# Substitutions in a minibinder against a Flavihumibacter cupin

The target is a cupin type-2 domain-containing protein from Flavihumibacter, and the sequence used may be only one domain of it. Its site combines strand and loop residues with a short helical stretch near the C-terminus.

Target sequence: MLHLNDIPAKEFLPGLFGKMLHGESSTLGVWEIRKGAVIPEHSHVNEQITYITEGELQMTIGGKTTVFGPGNVQVIPPNVPHSGLALTDCRVIDSWTPVREAYR

Starting minibinder, 77 residues: VARELGDLIEDLLAVARANPDLPHALRMLRKYKRELRESVAAGDEAELRRQLPTVEALAIFSGPELARVAKRHQRRR

Co-folded model of the target and the binder:
């Protein structure tokens, strides 16, 4: 059993801090995102499920822009472009299937 | 900074052009190449410093092949 406090956070870009846990088939990412951080538009083969637990995160997914707040969940299908802008400090849980090899 | 960003973008473009599974990354890298030229022409040093980690993040987020290029460039800094 692991505790998140025992997993070191990595700064993936200014204001985006992530803790990654890799299984055999999937990756769980726990993000802390500073207000104003910009997540550039990108895509990947992994199906992503995004769950916002705190804050307001503006996401553009497949060209559609929506503000996600606490409790909002979204499936991002494989290869769909997406980007983000943290309107407040945010806490976000992402999963990826298959394993998010780029983060290993 | 401008030379570092330019070298990174060209190395990423080479990988993205050779990989048919990275068409979105290729489009974004071409966009960032245009933005680099604009920032250099304007003498906008603050924008160049902001662009470098953004392009590194795009590469890391786009998959392991581009992530390896970005991580190699980060180690050389």
């Amino acid at each position: 059993m692991l505790h998140l406090n025992d997993i070191p956070a990595k700064e993936f870009l200014p204001g985006l801090f992530g803790k990654m846990l890799h299984g055999e088939s999937s990756t769980l990412g726990v993000w802390e995102i500073r207000k104003g951080a910009v997540i550039p538009e990108h895509s990947h083969v992994n199906e992503q499920i995004t769950y916002i637990t705190e804050g307001e995160l503006q996401m553009t997914i497949g060209g559609k822009t929506t503000v996600f707040g606490p409790g909002n969940v979204q499936v991002i299908p494989p290869n769909v472009p997406h980007s983000g802008l943290a309107l407040t400090d945010c806490r976000v849980i992402d999963s990826w299937t298959p394993v998010r090899e780029a983060y290993r | 900074v401008a030379r570092e960003l330019g070298d990174l973008i060209e190395d990423l473009l080479a990988v993205a052009r050779a990989n048919p599974d990275l068409p979105h990354a290729l489009r974004m890298l071409r966009k960032y190449k245009r933005e680099l030229r604009e920032s250099v022409a304007a003498g906008d040093e603050a924008e160049l410093r902001r662009q470098l980690p953004t392009v590194e993040a795009l590469a890391i987020f786009s998959g392991p092949e581009l992530a390896r290029v970005a991580k190699r460039h980060q180690r050389r800094r």

At the outset, binder helix 2 meets the target loop containing Glu41, His42 and Ser43. Helix 3 lies across a largely nonpolar target surface that includes Leu13, Pro14, Ile39, Pro40 and Tyr103, and helix 4 rests on target Glu101 and Ala102.

All structures here are computer models, and every binding effect is predicted from them, not measured. Each variant is built on and compared with the baseline, the best design so far. Substitutions are always in the binder.

## Variant 1

Q: Does glutamate in place of Arg27 strengthen predicted binding?

A: No, predicted binding gets weaker, and the starting design remains the baseline. Neither side chain at this helix 2 position makes lasting contact with the target, so contacts do not explain the loss. The new negative charge may be unwelcome on a helix that faces target Glu41.

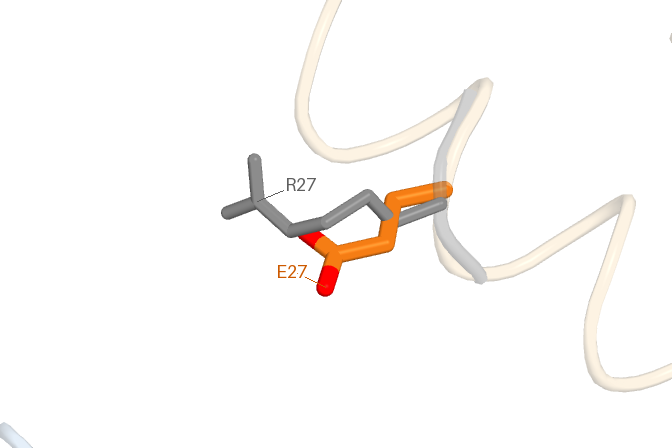
Glutamate (orange) in place of binder Arg27 (gray), with no target residue, blue in other close-ups, near enough to be drawn. These views use one predicted model apiece and draw its polar contacts as dashes; the description keeps to bonds found in a majority of the models.

## Variant 2

Q: Would I regret ordering arginine in place of Tyr32 with aspartate in place of Ser62?

A: Probably; predicted binding gets far worse. Binder Tyr32 on helix 2 only grazes target Pro40, and binder Ser62 on helix 3 only grazes target His42 and Ser43. With both replaced, the binder cannot be placed reliably. Charges at the interface rim may be costly to strip of water, but either substitution could be responsible.

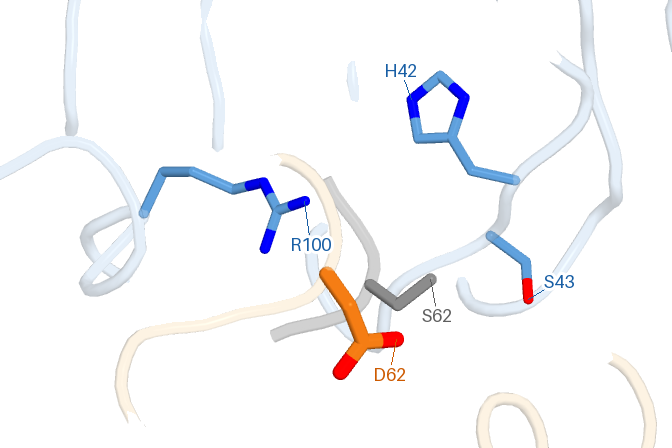
Aspartate in place of binder Ser62, with target His42, Ser43 and Arg100.

## Variant 3

Q: How does binding shift, if at all, with valine in place of Phe61?

A: Predicted binding hardly shifts, and the baseline stays. The phenylalanine on helix 3 reaches target Phe12, Leu13, Leu16, Ile39, Pro40, His42 and Tyr103. Of these, valine keeps Leu13 and His42, and the backbone hydrogen bond to target Arg100 survives. Binder Pro53, Thr54 and Leu58 lose their packing, while binder Ile60 gains target Leu13. The ring's broad reach seems to be worth less than it looks.

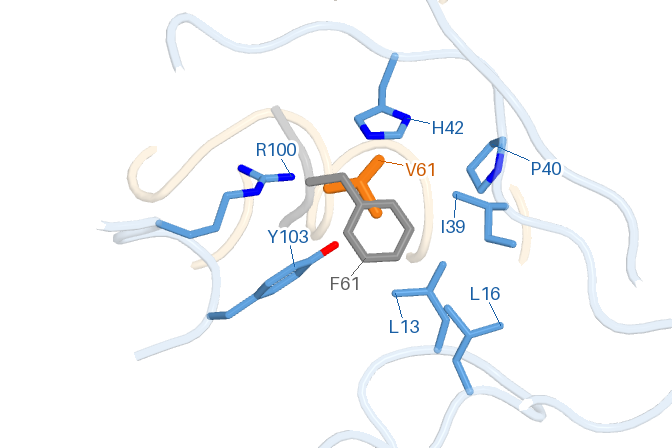
Valine in place of binder Phe61, with target Leu13, Ile39, His42, Arg100 and Tyr103.

## Variant 4

Q: Is predicted binding better with aspartate in place of Pro53, or not?

A: It is not; predicted binding is worse. Both residues sit against target Pro14 from helix 3, but binder Met28 loses touch with target Glu41. A carboxylate is plausibly a poorer partner for the target's nonpolar proline ring.

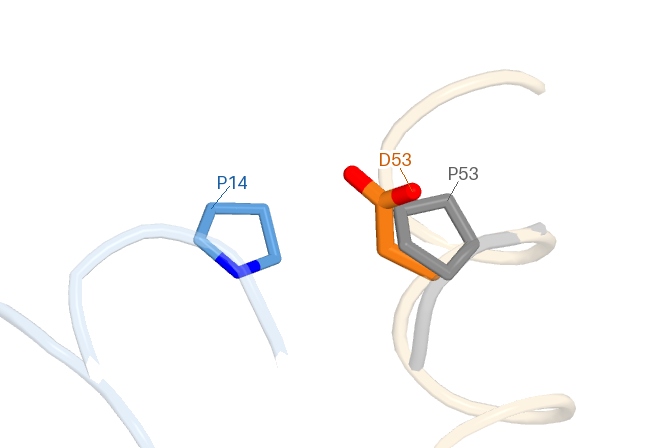
Aspartate in place of binder Pro53, with target Pro14.

## Variant 5

Q: With serine in place of Ala57, does the binder become less sticky toward the target?

A: Yes, it is predicted to be far less sticky. The alanine's methyl group on helix 3 nestles against target Leu13 and Pro40, whereas the serine variant has no dependable binding arrangement. Serine is scarcely larger, so the likely cost is burying a hydroxyl in nonpolar surroundings.

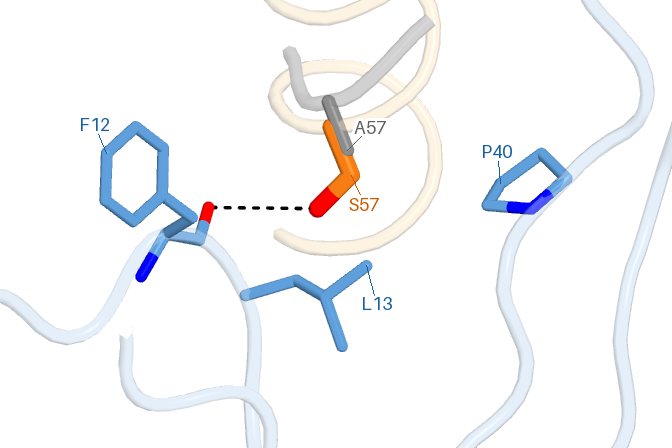
Serine in place of binder Ala57, with target Phe12, Leu13 and Pro40.

## Variant 6

Q: Does glutamate in place of Arg30, together with histidine in place of Tyr32, help or hurt?

A: It helps predicted binding, and both substitutions enter the baseline. On helix 2, position 30 has no persistent target contact before or after, and histidine gives up the tyrosine's faint touch on target Pro40. Elsewhere, binder His24 gains a hydrogen bond to target Ser43. The helix may sit more favorably, though neither substitution can be credited alone.

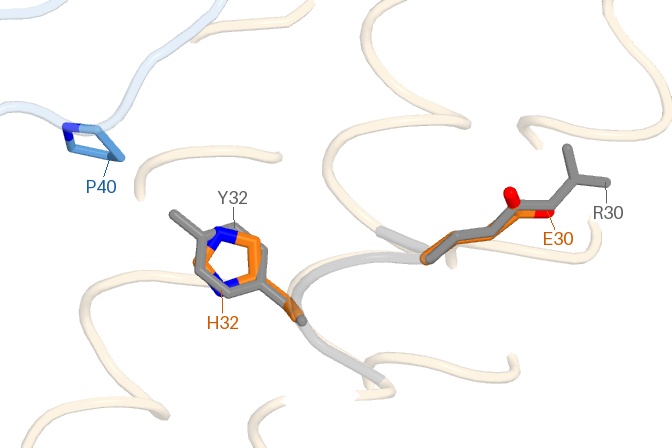
Histidine in place of binder Tyr32 and glutamate in place of binder Arg30, with target Pro40.

## Variant 7

Q: Does arginine in place of Glu38 strengthen predicted binding?

A: Yes, it strengthens predicted binding and is carried forward. Neither residue at this helix 2 position holds a contact with the target, so the interface offers no direct explanation. The charge reversal might act through longer-range electrostatics or the binder's own fold.

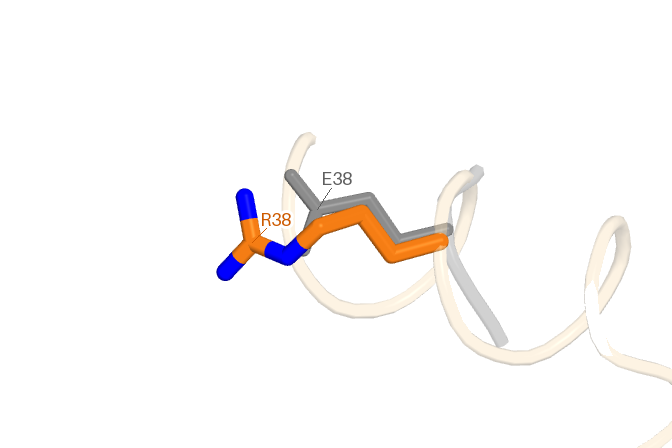
Arginine in place of binder Glu38, with no target residue near enough to be drawn.

## Variant 8

Q: Would I regret ordering aspartate in place of Pro53 with glutamate in place of Ala57?

A: Probably; computed binding gets far worse. In the baseline, the proline meets target Pro14 and the alanine meets target Leu13. With acids at both positions, no trustworthy complex emerges. The aspartate was already unfavorable alone, and glutamate probably adds to the mismatch with this nonpolar surface.

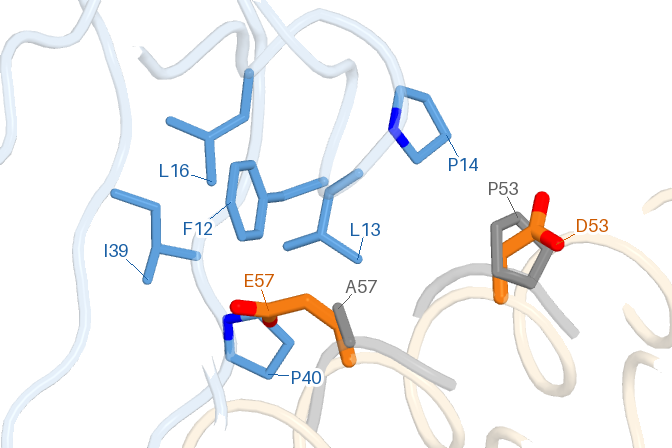
Glutamate in place of binder Ala57 and aspartate in place of binder Pro53, with target Phe12, Leu13, Pro14 and Pro40.

## Variant 9

Q: How does binding shift, if at all, with phenylalanine in place of Pro53 and leucine in place of Phe61?

A: Predicted binding shifts sharply downward. The original proline touches target Pro14, and the original phenylalanine fills the space among target Leu13, Ile39, His42 and Tyr103. The variant's placement is too uncertain to describe. Since valine was tolerated at 61, the bulky ring at 53 is a reasonable suspect, but the pair does not isolate it.

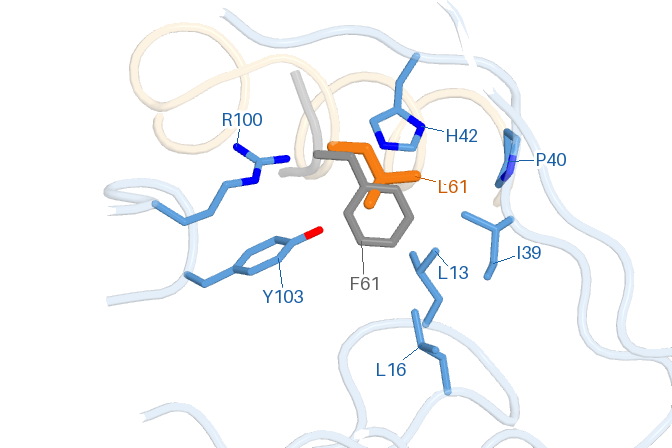
Leucine in place of binder Phe61, with target Leu13, Ile39, Pro40, His42 and Tyr103.

## Variant 10

Q: Is predicted binding better with valine in place of Ile60 and proline in place of Ala67, or not?

A: No, it is predicted to be far worse. Binder Ile60 leans on target Tyr103 and binder Ala67 on target Ala102, while the variant finds no convincing fit. Valine shortens the reach from helix 3, and proline within helix 4 removes a backbone hydrogen bond donor and may distort it. Either could contribute.

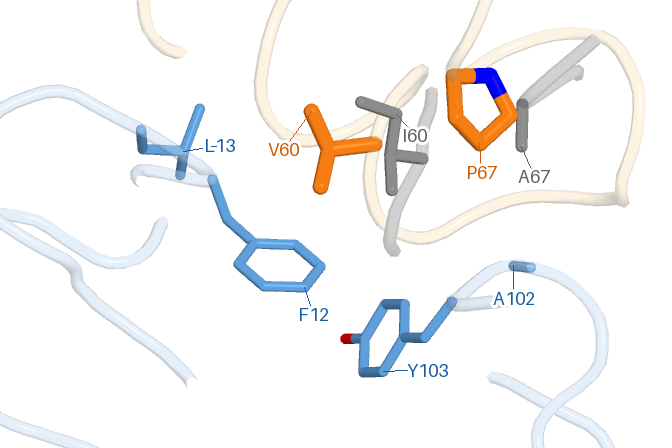
Valine in place of binder Ile60 and proline in place of binder Ala67, with target Phe12, Leu13, Ala102 and Tyr103.

## Variant 11

Q: With isoleucine in place of Pro64, does the binder become less sticky?

A: Yes, far less sticky in the prediction. The proline begins helix 4 and rests on target Glu101 and Ala102, but with isoleucine the binder's position becomes uncertain. Nonpolar character is apparently not enough here. Proline's ring restricts the backbone and may set the start of the helix against the target.

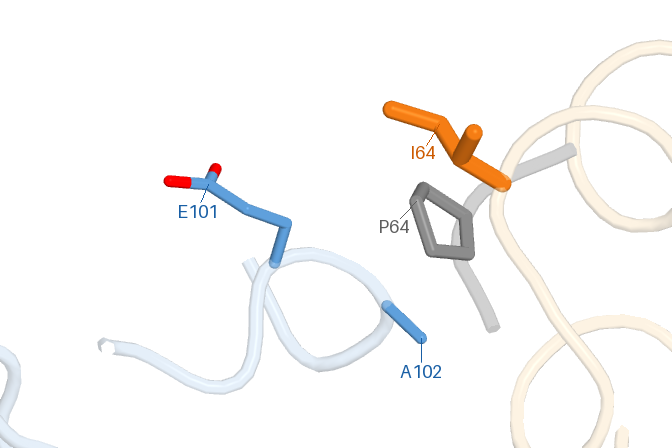
Isoleucine in place of binder Pro64, with target Glu101 and Ala102.

## Variant 12

Q: Does methionine in place of Phe61 help or hurt?

A: It helps modelled binding and joins the baseline. Methionine keeps the contacts with target Ile39, Pro40, His42 and Tyr103 and the backbone hydrogen bond to target Arg100, while letting go of target Phe12 and Leu13. A flexible, unbranched chain may fit here more easily than a rigid ring, while reaching farther than valine.

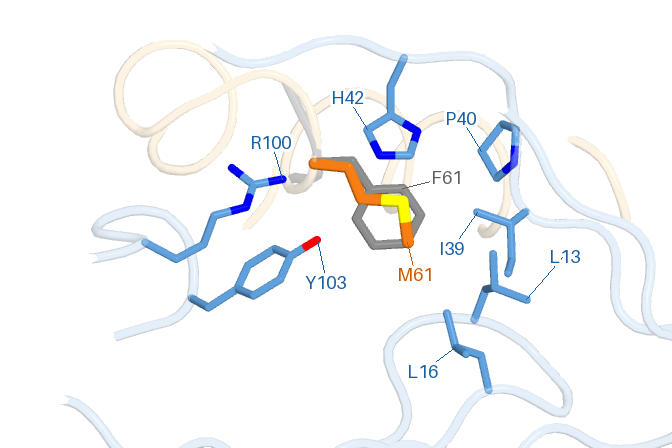
Methionine in place of binder Phe61, with target Ile39, Pro40, His42, Arg100 and Tyr103.

## Variant 13

Q: Do methionine in place of Leu58 and asparagine in place of Gly63 strengthen predicted binding?

A: Yes, predicted binding strengthens, and both are kept. On helix 3, leucine touches target Pro40 and His42, whereas methionine touches only Pro40. In the following loop, glycine brushes target Arg100 and Ala102, and asparagine only Ala102. These reduced contacts do not account for the gain, which belongs to the pair.

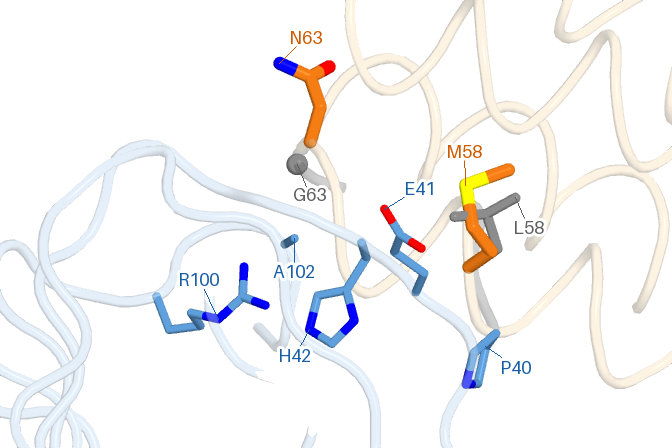
Methionine in place of binder Leu58 and asparagine in place of binder Gly63, with target Pro40, His42, Arg100 and Ala102.

## Variant 14

Q: Would I regret ordering threonine in place of His24 with leucine in place of Pro53?

A: Probably; expected binding gets far worse. The histidine on helix 2 hydrogen bonds to target Glu41 and Ser43 and also lies against target His42 and Pro81. Threonine retains all but the interactions with Glu41, which instead forms a salt bridge with binder Arg27. Leucine still meets target Pro14. The new bridge apparently cannot offset losing the histidine, the proline or both.

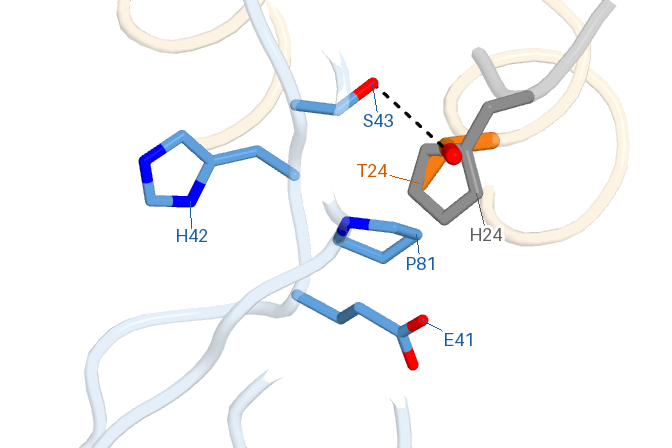
Threonine in place of binder His24, with target Glu41, His42, Ser43 and Pro81.

## Variant 15

Q: How does binding shift, if at all, with glutamate in place of Pro64?

A: It shifts far downward in the prediction. Glutamate touches target Glu101 and Ala102 just as proline does, so the partners alone reveal no cause. Repulsion from target Glu101 may contribute, but losing proline's backbone constraint would also explain the isoleucine result.

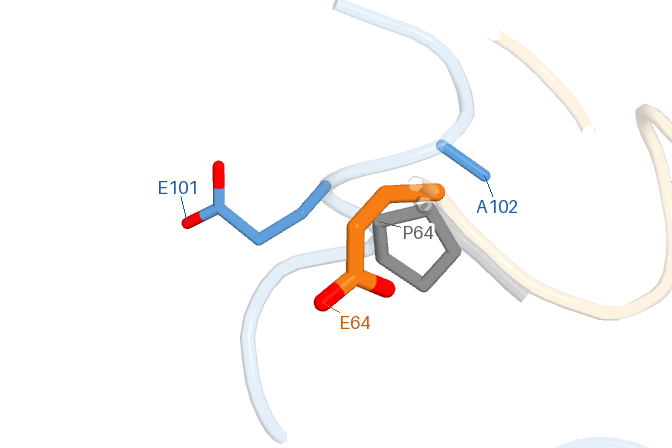
Glutamate in place of binder Pro64, with target Glu101 and Ala102.

## Variant 16

Q: Is predicted binding better with tryptophan in place of Asn63 and tyrosine in place of Pro64, or not?

A: It is not; predicted binding is far worse. The asparagine skims target Ala102 and the proline sits on target Glu101 and Ala102, but the aromatic pair yields no reliable complex. Large rings may crowd this turn, although removing the proline could be enough by itself.

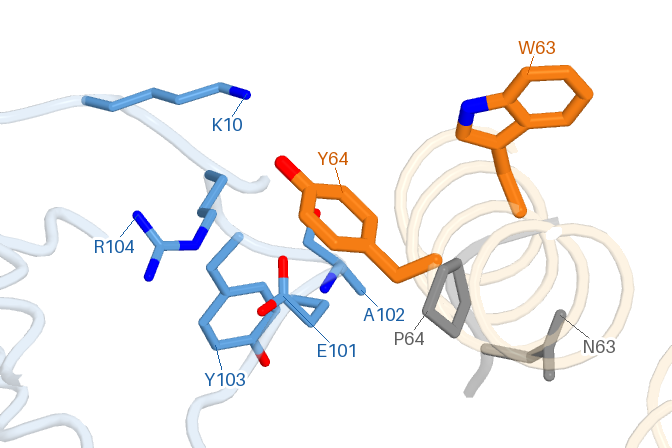
Tyrosine in place of binder Pro64 and tryptophan in place of binder Asn63, overlaid on the baseline's pose, with target Lys10, Glu101, Ala102 and Tyr103.

## Variant 17

Q: With lysine in place of Ala57 and methionine in place of Lys71, does the binder become less sticky?

A: Yes, it is computed to be far less sticky, and its placement is unresolved. Lysine brings length and charge where alanine fits against target Leu13 and Pro40. On helix 4, methionine removes a like charge near target Lys10, but cannot donate the old lysine's hydrogen bond to the backbone of target Ala102. The serine result casts suspicion on position 57 without clearing 71.

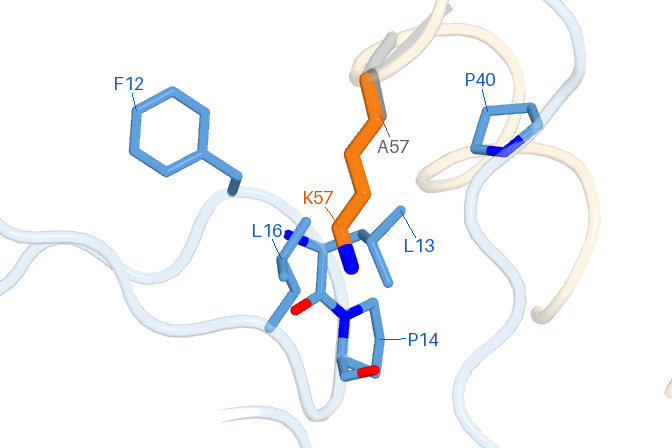
Lysine in place of binder Ala57, overlaid on the baseline's pose, with target Phe12, Leu13, Pro14, Leu16 and Pro40.

## Variant 18

Q: Does leucine in place of Ala57 help or hurt?

A: It hurts predicted binding. Leucine keeps alanine's contacts with target Leu13 and Pro40 and adds target Phe12, but binder Pro53 comes away from target Pro14. The larger side chain may prop helix 3 off the surface. The loss is milder than serine's on an earlier baseline, suggesting that this position needs to be nonpolar above all, and small as well.

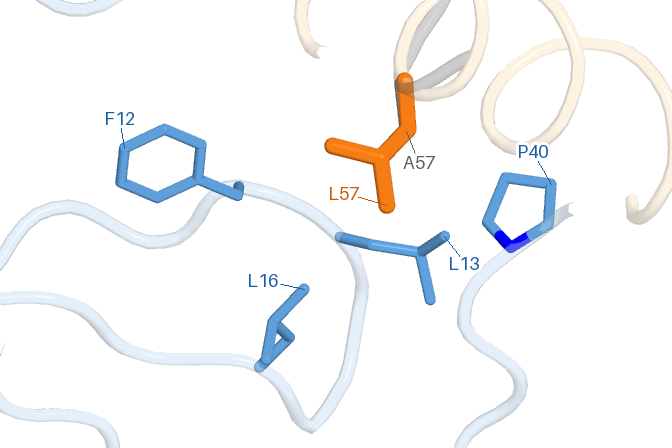
Leucine in place of binder Ala57, with target Phe12, Leu13, Leu16 and Pro40.

## Variant 19

Q: Does serine in place of Pro64 strengthen predicted binding?

A: No, predicted binding gets much weaker. Serine trades proline's packing against target Glu101 and Ala102 for a hydrogen bond to that alanine's backbone, and binder Ala67 also loses target Ala102. This again suggests that proline positions helix 4 in a way a new hydrogen bond cannot replace.

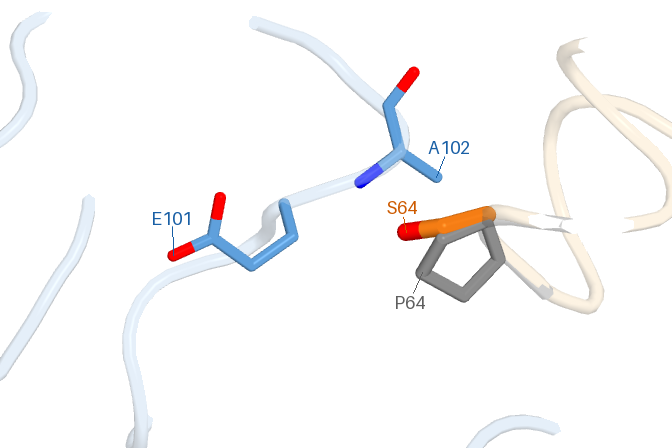
Serine in place of binder Pro64, with target Glu101 and Ala102.

## The final design and what the target wants

The best design is variant 13, which carries Glu30, His32, Arg38, Met58, Met61 and Asn63. It is predicted to bind far better than the starting design, and its interface is modelled with confidence.

Final sequence: VARELGDLIEDLLAVARANPDLPHALRMLEKHKRELRRSVAAGDEAELRRQLPTVEAMAIMSNPELARVAKRHQRRR

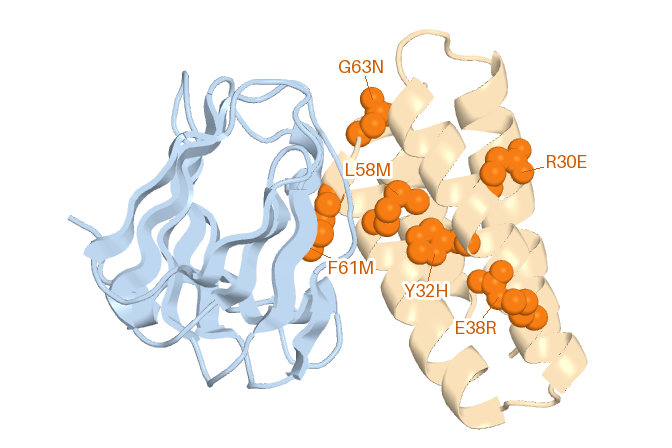
The whole final complex, with the target pale blue, the binder pale orange and side chains that differ from the start as orange spheres.

Along binder helix 3, the predictions favor a closely fitted nonpolar face. Position 57 is best left as a small alanine against target Leu13 and Pro40. At 61, flexible methionine against target Ile39, His42 and Tyr103 is preferred to phenylalanine, with the backbone bonded to target Arg100. Binder Pro53 on target Pro14, binder Thr54 and Met58 on target Pro40, and binder Ile60 on target Tyr103 complete this face.

On one flank, the predictions strongly favor binder Pro64 against target Glu101 and Ala102, with binder Ala67 and Lys71 also meeting that alanine. On the other, the best design keeps binder His24 hydrogen bonded to target Glu41 and Ser43, although this histidine was never changed alone. The predictions also favor binder Arg38, Glu30 paired with His32, and Met58 paired with Asn63, though none of these side chains adds a target contact.

The predictions argue against polarity or bulk at 57, aspartate at 53, glutamate at 27 and every replacement tried for Pro64. They also warn against judging a side chain by how much it touches: leucine at 57 reaches more of the target and fares worse, while methionine at 61 reaches less and fares better.